The starting design was a 64-residue minibinder that laid a helix and a neighbouring strand against the β-sheet of protein dltD from Bacillaceae.

Target sequence: MILDHLLEEVENQLVKYYCIVSEDCRYDIVVIHSERFFGKAMVVSIQNSRMVLLSHHDIADEDYWAEKLDIKSSDVTEFRNFLHLVLDKYQLTEQF

Starting design: PLSAENLSLEEQVRYAIRLMIYMLSILKAHGKRAEELENTVRVEGVEITASMDDDGVASVEVRQ

Co-folded model of the target and the binder:
Amino acid sequence: MILDHLLEEVENQLVKYYCIVSEDCRYDIVVIHSERFFGKAMVVSIQNSRMVLLSHHDIADEDYWAEKLDIKSSDVTEFRNFLHLVLDKYQLTEQF
Amino acid sequence: PLSAENLSLEEQVRYAIRLMIYMLSILKAHGKRAEELENTVRVEGVEITASMDDDGVASVEVRQ
């Protein structure tokens, strides 16, 4: 029962799809937040078939998430800005 | 408050596993094949590797 509720809560959490287009490629990104995973979100690249669990603190570790998500070096700055937009918003909401 | 601080490490790992399996199913629905699906995620020093075959059967390994 408790584990089933956790699964249902994950499936009902905010799942958002994003498209990030650079000069070199397109990233279709899926982000899922869980209020029970305060400050953490799973970030998935559909094209690269890669996922990483990130918190706001992890954004500064660009080598980590860029390697995990197979983000081209020329796209890292734009992707960092994207991660701030996604993770900073939910961090503020989770602190109540 | 309902935060990750209220979850034990074991509960956090279980939660991460379910998220991984859910996202592998999404990737598979987008046409990814079994050889493209294996992923590793880290939670509080625990590494979780999950994969899914073409029939949708998940495999999970946890390493501390």
């Amino acid at each position: 029962m408790i584990l089933d509720h956790l699964l249902e809560e994950v499936e009902n959490q905010l799942v958002k799809y994003y498209c990030i287009v650079s000069e070199d490629c397109r990233y279709d990104i899926v982000v899922i937040h869980s209020e029970r995973f305060f400050g953490k979100a799973m970030v998935v690249s559909i094209q690269n078939s890669r996922m990483v669990l990130l918190s706001h603190h992890d954004i500064a570790d660009e080598d980590y998430w860029a390697e995990k998500l197979d983000i081209k070096s020329s796209d890292v700055t734009e992707f960092r800005n994207f991660l701030h937009l996604v993770l900073d918003k939910y961090q503020l909401t989770e602190q109540f | 408050p309902l935060s990750a601080e209220n979850l034990s490490l074991e509960e956090q790992v279980r939660y991460a596993i379910r998220l991984m399996i859910y996202m592998l199913s999404i990737l598979k629905a987008h046409g990814k094949r079994a050889e493209e699906l294996e992923n590793t995620v880290r939670v509080e020093g625990v590494e979780i590797t999950a994969s899914m075959d073409d029939d949708g059967v998940a495999s999970v390994e946890v390493r501390q």

Every structure and binding effect described here was computed, not measured. The binder's N-terminal loop and early helix gathered around target F37. Further along, binder L19, M23 and L27 covered a hydrophobic surface that included target I32, M42, V44 and M51, while binder K32 and N39 formed hydrogen bonds to the target's backbone.

## A to M at position 4

Binder A4, in the N-terminal loop, rested against target F37. Its replacement with M was predicted to be neutral, and the starting design remained the working design. M4 reached target E94 instead, and binder S3 left target F38, apparently an even trade of peripheral contacts.

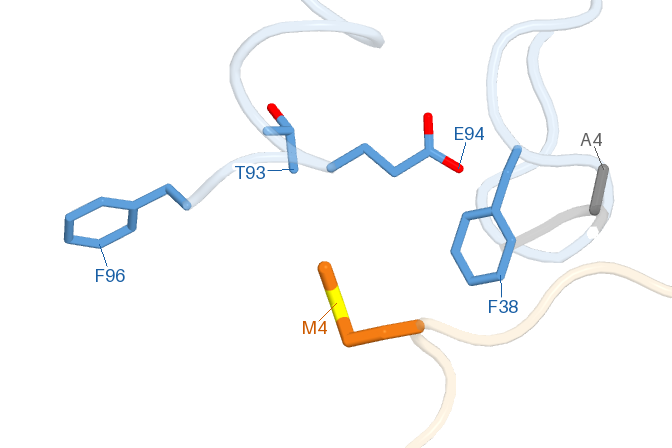
A to M at position 4, with the old side chain (gray) overlaid on the new pose, the new one in orange, and target F38, T93, E94 and F96 in blue. In every panel, a dashed line is a polar contact in that particular model; a bond that most other predictions lack is treated as absent in the text.

## Y to T at position 22

On the binder helix, Y22 lay against target I32. The mutant with T ranked higher and became the working design. T22 kept that contact and added a hydrogen bond to target Q13, while binder R18 gained a salt bridge with target E9. A short side chain bearing both a methyl and a hydroxyl probably suited this boundary between nonpolar and polar surface.

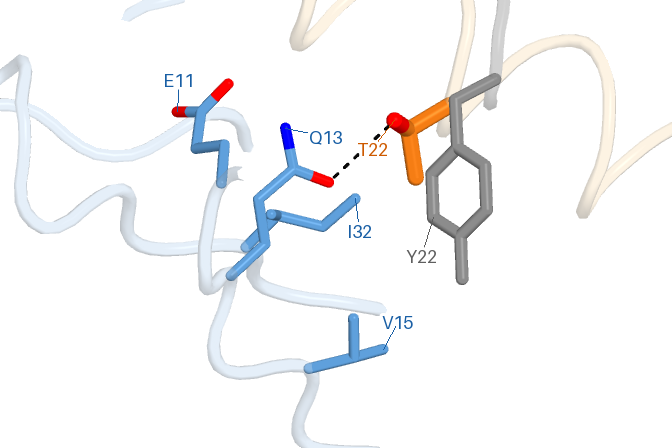
Y to T at position 22, with target E11, Q13, V15 and I32.

## R to D at position 42

Binder R42, on the strand, only grazed target L53 and Y64. Reversing its charge with D left the ranking about level, so R stayed. D42 was equally marginal to the interface, which may explain why its charge mattered little.

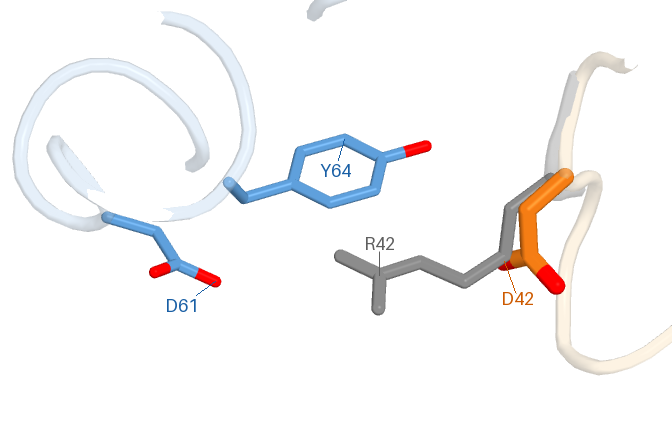
R to D at position 42, near target D61 and Y64.

## H to F at position 30

Late in the helix, binder H30 touched target Y17 and I46. F was predicted to be neutral and was not kept. The new ring retained only I46, and binder I26 lost target Y17 and V30. A salt bridge between binder E44 and target K40 may have offset those losses.

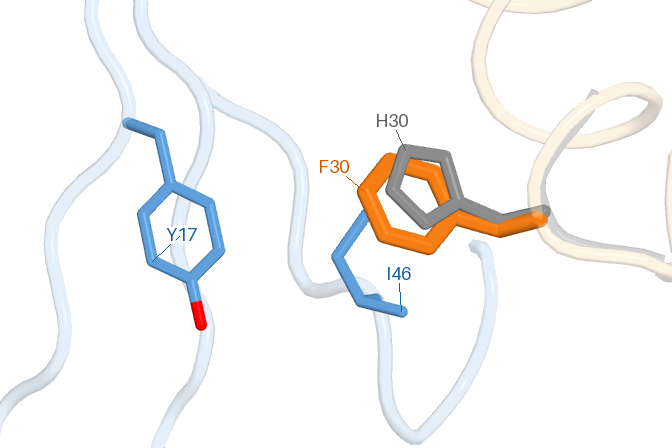
H to F at position 30, beside target Y17 and I46.

## L to R at position 19 and V to L at position 41

Binder L19 contacted target I32, S34 and M42, and binder V41 met target M42 and M51. With both replaced, the mutant ranked far lower and was set aside. R19 formed a salt bridge with target E11 and a hydrogen bond to S34 but left I32, while L41 exchanged target M42 for V52. Burying a charge could have been costly, as could reshaping the strand's packing, but the two effects were not separated.

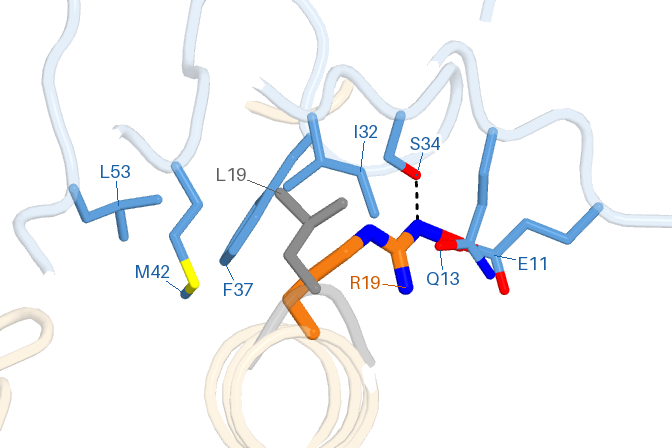
L to R at position 19, among target residues including E11, I32, S34 and M42.

## L to Y at position 19

This mutant changed only binder L19, which sat against target I32, S34 and M42. Y was predicted to be beneficial and joined T22 in the working design. It kept those neighbours, added target H33, F37, A41 and L53, and formed hydrogen bonds to the backbone of target S34, F37 and K40. The ring probably filled the pocket more completely, with its hydroxyl satisfying backbone groups that L could not.

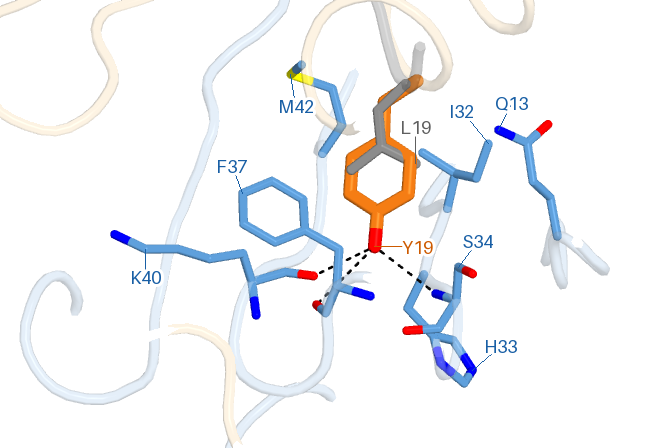
L to Y at position 19, with target I32, H33, S34, F37, K40 and M42.

## T to L at position 22

Binder T22 touched target I32 and was hydrogen bonded to target Q13. Putting L there ranked lower, and T was retained. L22 still reached I32 but could not make the hydrogen bond. Since the earlier Y had also lacked it, a well-placed polar group seemed more useful here than bulk.

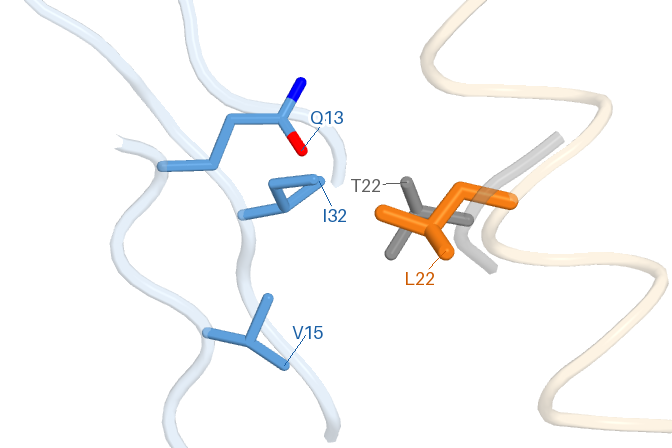
T to L at position 22, facing target Q13, V15 and I32.

## N to D at position 39

Binder N39 lay along target R50 and M51, with hydrogen bonds to the backbone of target S49 and M51. The D mutant ranked about the same and was not adopted. It gained salt bridges with target R50 and K68 but lost the bond to S49. That loss and the cost of desolvating a charge plausibly cancelled the gain.

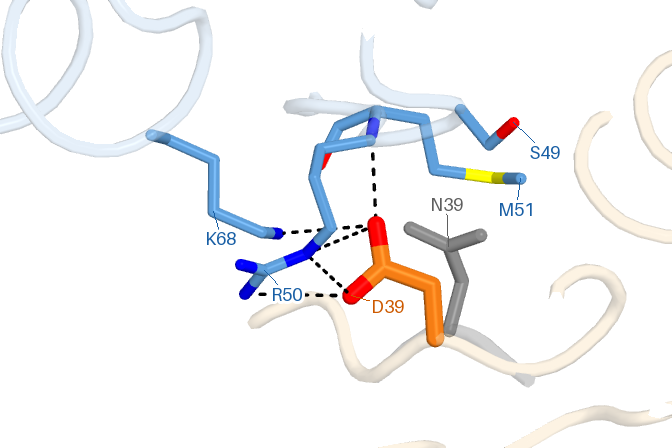
N to D at position 39, with target S49, R50, M51 and K68.

## I to Q at position 26

Binder I26 covered V15, Y17 and V30 on the target's sheet. Replacement with Q was predicted to be deleterious, so I26 stayed. Q26 found no lasting partner, suggesting that a flexible amide was a poor substitute for a branched hydrocarbon on this largely nonpolar patch.

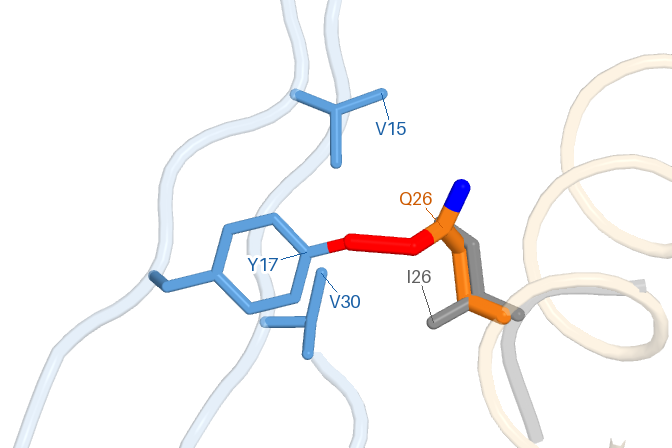
I to Q at position 26, with target V15, Y17 and V30.

## Q to F at position 12

Early in the helix, binder Q12 leaned on target F37. The mutant carrying F ranked far lower and was dropped. F12 touched target F37 and F96, but binder L7 lost F37. Binder Y19 also rearranged, gaining target E11 and Q13 while losing H33 and its backbone bond to K40. The added ring may have disturbed the fit around the target's F37 loop.

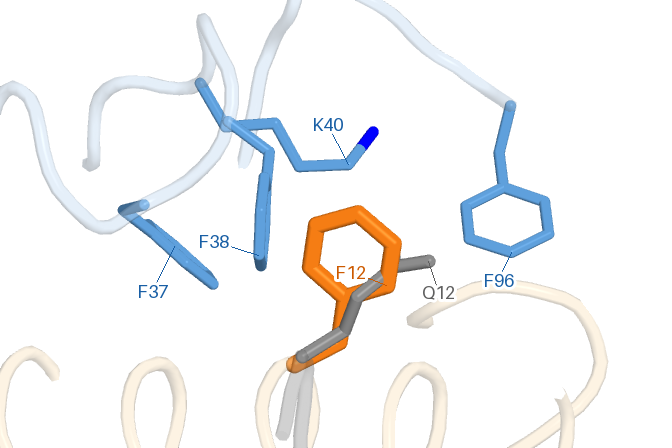
Q to F at position 12, near target F37, F38, K40 and F96.

## L to D at position 7 and M to V at position 23

Binder L7 touched target F37, while binder M23 spanned target V30, V31, I32, M42, V44 and M51. Together the replacements were predicted to be deleterious, and neither was kept. D7 made no stable contact, V23 reached only target M42, V44 and M51, and binder Y19 lost some of its pocket contacts. Uncovering F37 or placing a β-branched residue in the helix might each have contributed.

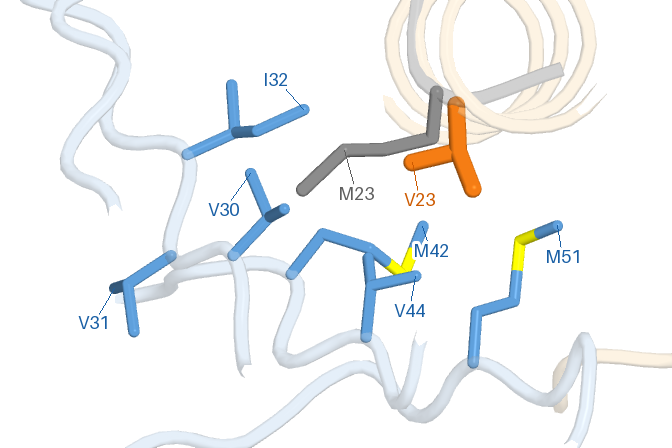
M to V at position 23, with target V30, V31, I32, M42, V44 and M51.

## L to Y at position 24

Binder L24 met only target M51. Changing it to Y made little difference to the ranking, and the working design kept L. Y24 touched the same residue, so the larger ring appeared to find nothing further to engage.

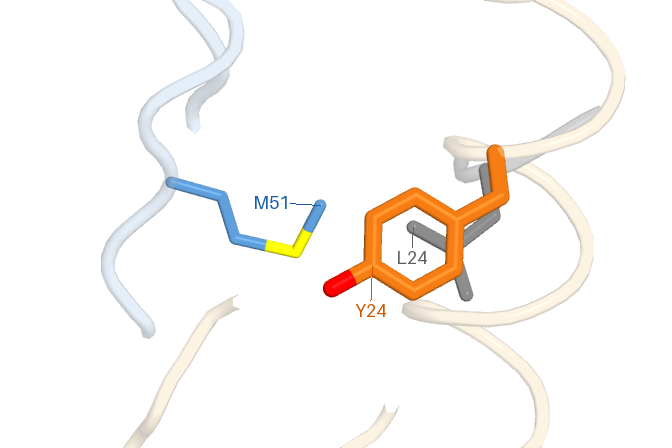
L to Y at position 24, beside target M51.

## A to L at position 16

Binder A16 made only glancing contact with target F37, M42 and L53. L was predicted to be strongly deleterious and was not carried forward. It pressed against F37 and L53, but the binder shifted: its L7 and Q12 came off target F37, and its R18 lost the salt bridge to target E9. There was probably too little room for L in the original pose.

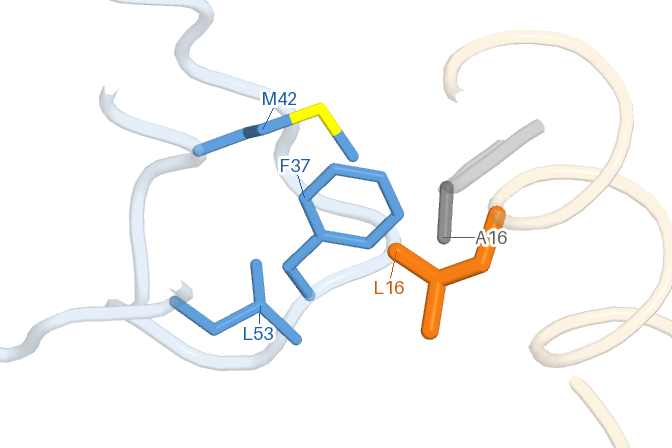
A to L at position 16, with target F37, M42 and L53.

## Y to L at position 19 and V to I at position 41

Binder Y19 filled its pocket and bonded to the backbone of target S34, F37 and K40, while binder V41 touched target M42 and M51. This double mutant ranked lower, leaving the working design unchanged. L19 held only target I32 and M42, whereas I41 added target L53. Given the earlier direct comparison of L and Y, losing Y19 was the likelier cause.

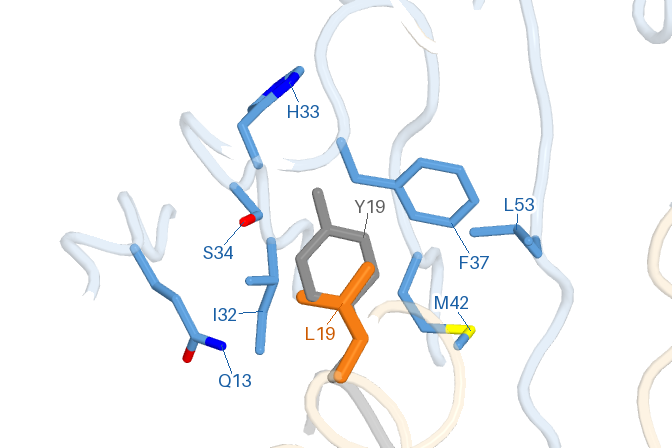
Y to L at position 19, with target I32, H33, S34, F37, M42 and L53.

## M to A at position 23 and R to E at position 42

Binder M23 stretched across target V30, V31, I32, M42, V44 and M51, and binder R42 skimmed target L53. The mutant with A and E ranked higher, and both replacements entered the working design. A23 touched just target V44 and M51, and E42 remained peripheral. Binder K32 gained a contact with target S49, and the backbone of binder E36 formed a hydrogen bond to it.

A small, helix-favouring residue may have let the binder settle better, but the contacts did not clearly explain the result. The neutral outcome for D at position 42 pointed toward A23 without isolating its effect.

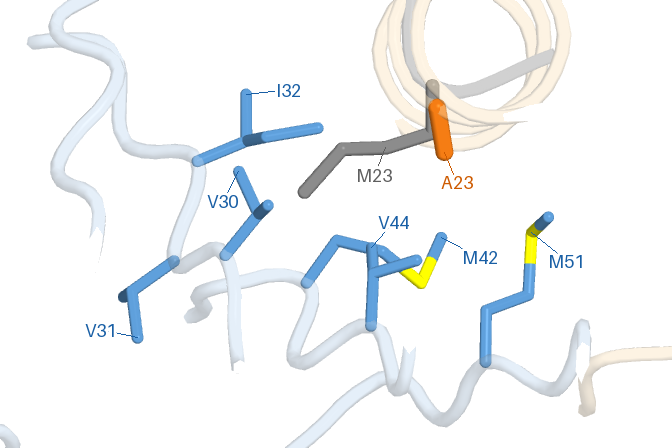
M to A at position 23, opposite target V30, V31, I32, M42, V44 and M51.

## A to E at position 4

In the working design, binder A4 touched target F37 and shared a backbone hydrogen bond with target F38. E was predicted to be neutral, and A stayed. E4 had no persistent contact with the target, so, as with M earlier, this loop position seemed to contribute little.

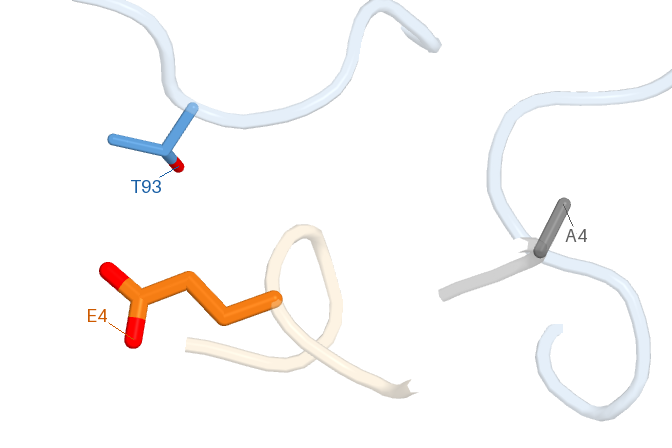
A to E at position 4, with the old binder overlaid on the new pose and target T93 shown.

## M to I at position 20

Binder M20 rested on target M51. With I in its place the ranking hardly moved, and M was retained. I20 preserved that contact, which apparently did not require a long, flexible side chain.

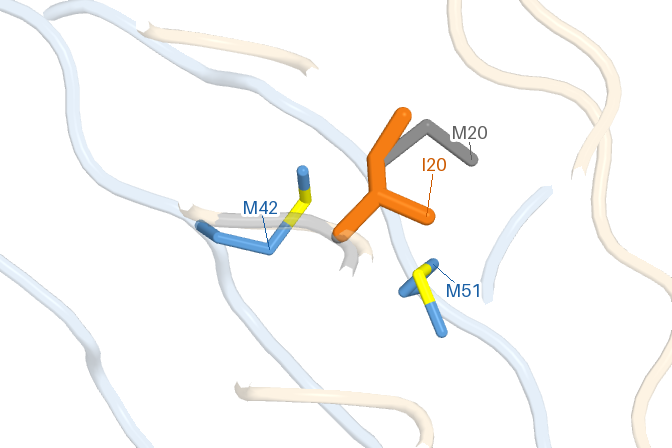
M to I at position 20, with target M42 and M51.

## M to V at position 20

Binder M20, still against target M51, was next replaced with the smaller V. The prediction was neutral, and the working design stood. V20 also reached M51. As with I, binder E44 gained a salt bridge to target K40, while binder A23 and N39 lost target V44 and R50, respectively. Nonpolar side chains of several shapes seemed to serve equally well.

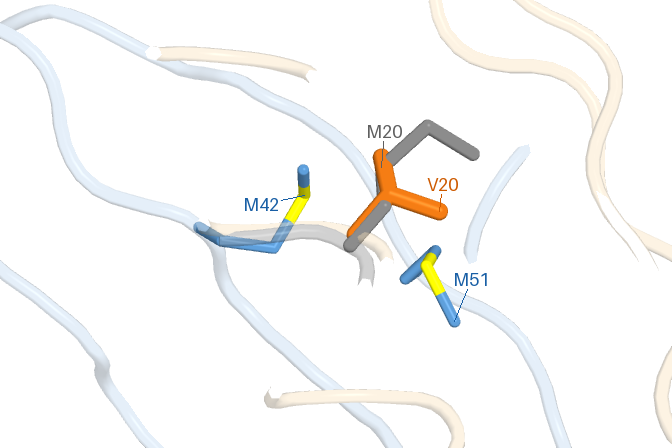
M to V at position 20, with target M42 and M51.

## The resulting design and the target's preferences

The best design overall carried L to Y at position 19, Y to T at position 22, M to A at position 23 and R to E at position 42. It ranked far higher than the start, and its interface was predicted with confidence.

Final design: PLSAENLSLEEQVRYAIRYMITALSILKAHGKRAEELENTVEVEGVEITASMDDDGVASVEVRQ

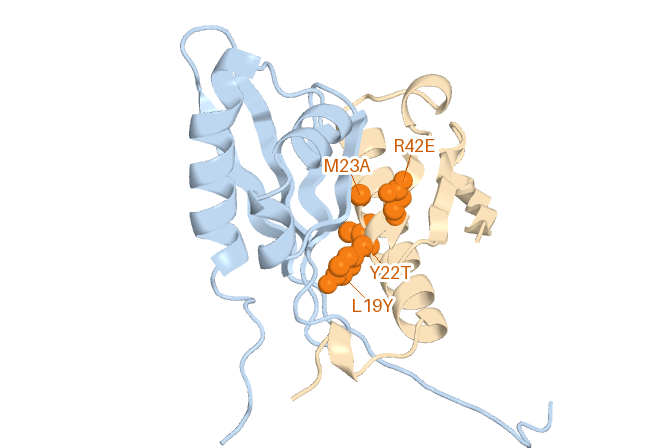
The final complex, with the target in pale blue, the binder in pale orange and the side chains that differ from the start as orange spheres.

The predictions favoured a binder helix anchored by Y19, whose ring lay among target I32, F37 and M42 and whose hydroxyl could reach the loop backbone. They also favoured a small hydrogen-bonding residue at binder position 22, facing target Q13, and a hydrophobic one at position 26, over target Y17 and V30. Small A suited position 16, and A at position 23 was favoured when paired with E42. Binder L27, K32, N39 and V41 completed the modelled interface, though of these only N39 was varied alone. Binder positions 4, 20, 24, 30, 39 and 42 tolerated the single replacements tried without clear gain.

The predictions argued against added bulk at binder positions 12 and 16, near target F37, and against L at position 22 or Q at position 26. R19 with L41, and D7 with V23, were disfavoured as pairs. Extra contacts or salt bridges were not enough in themselves, and the designs predicted to bind best preserved the fit around the target's F37 loop.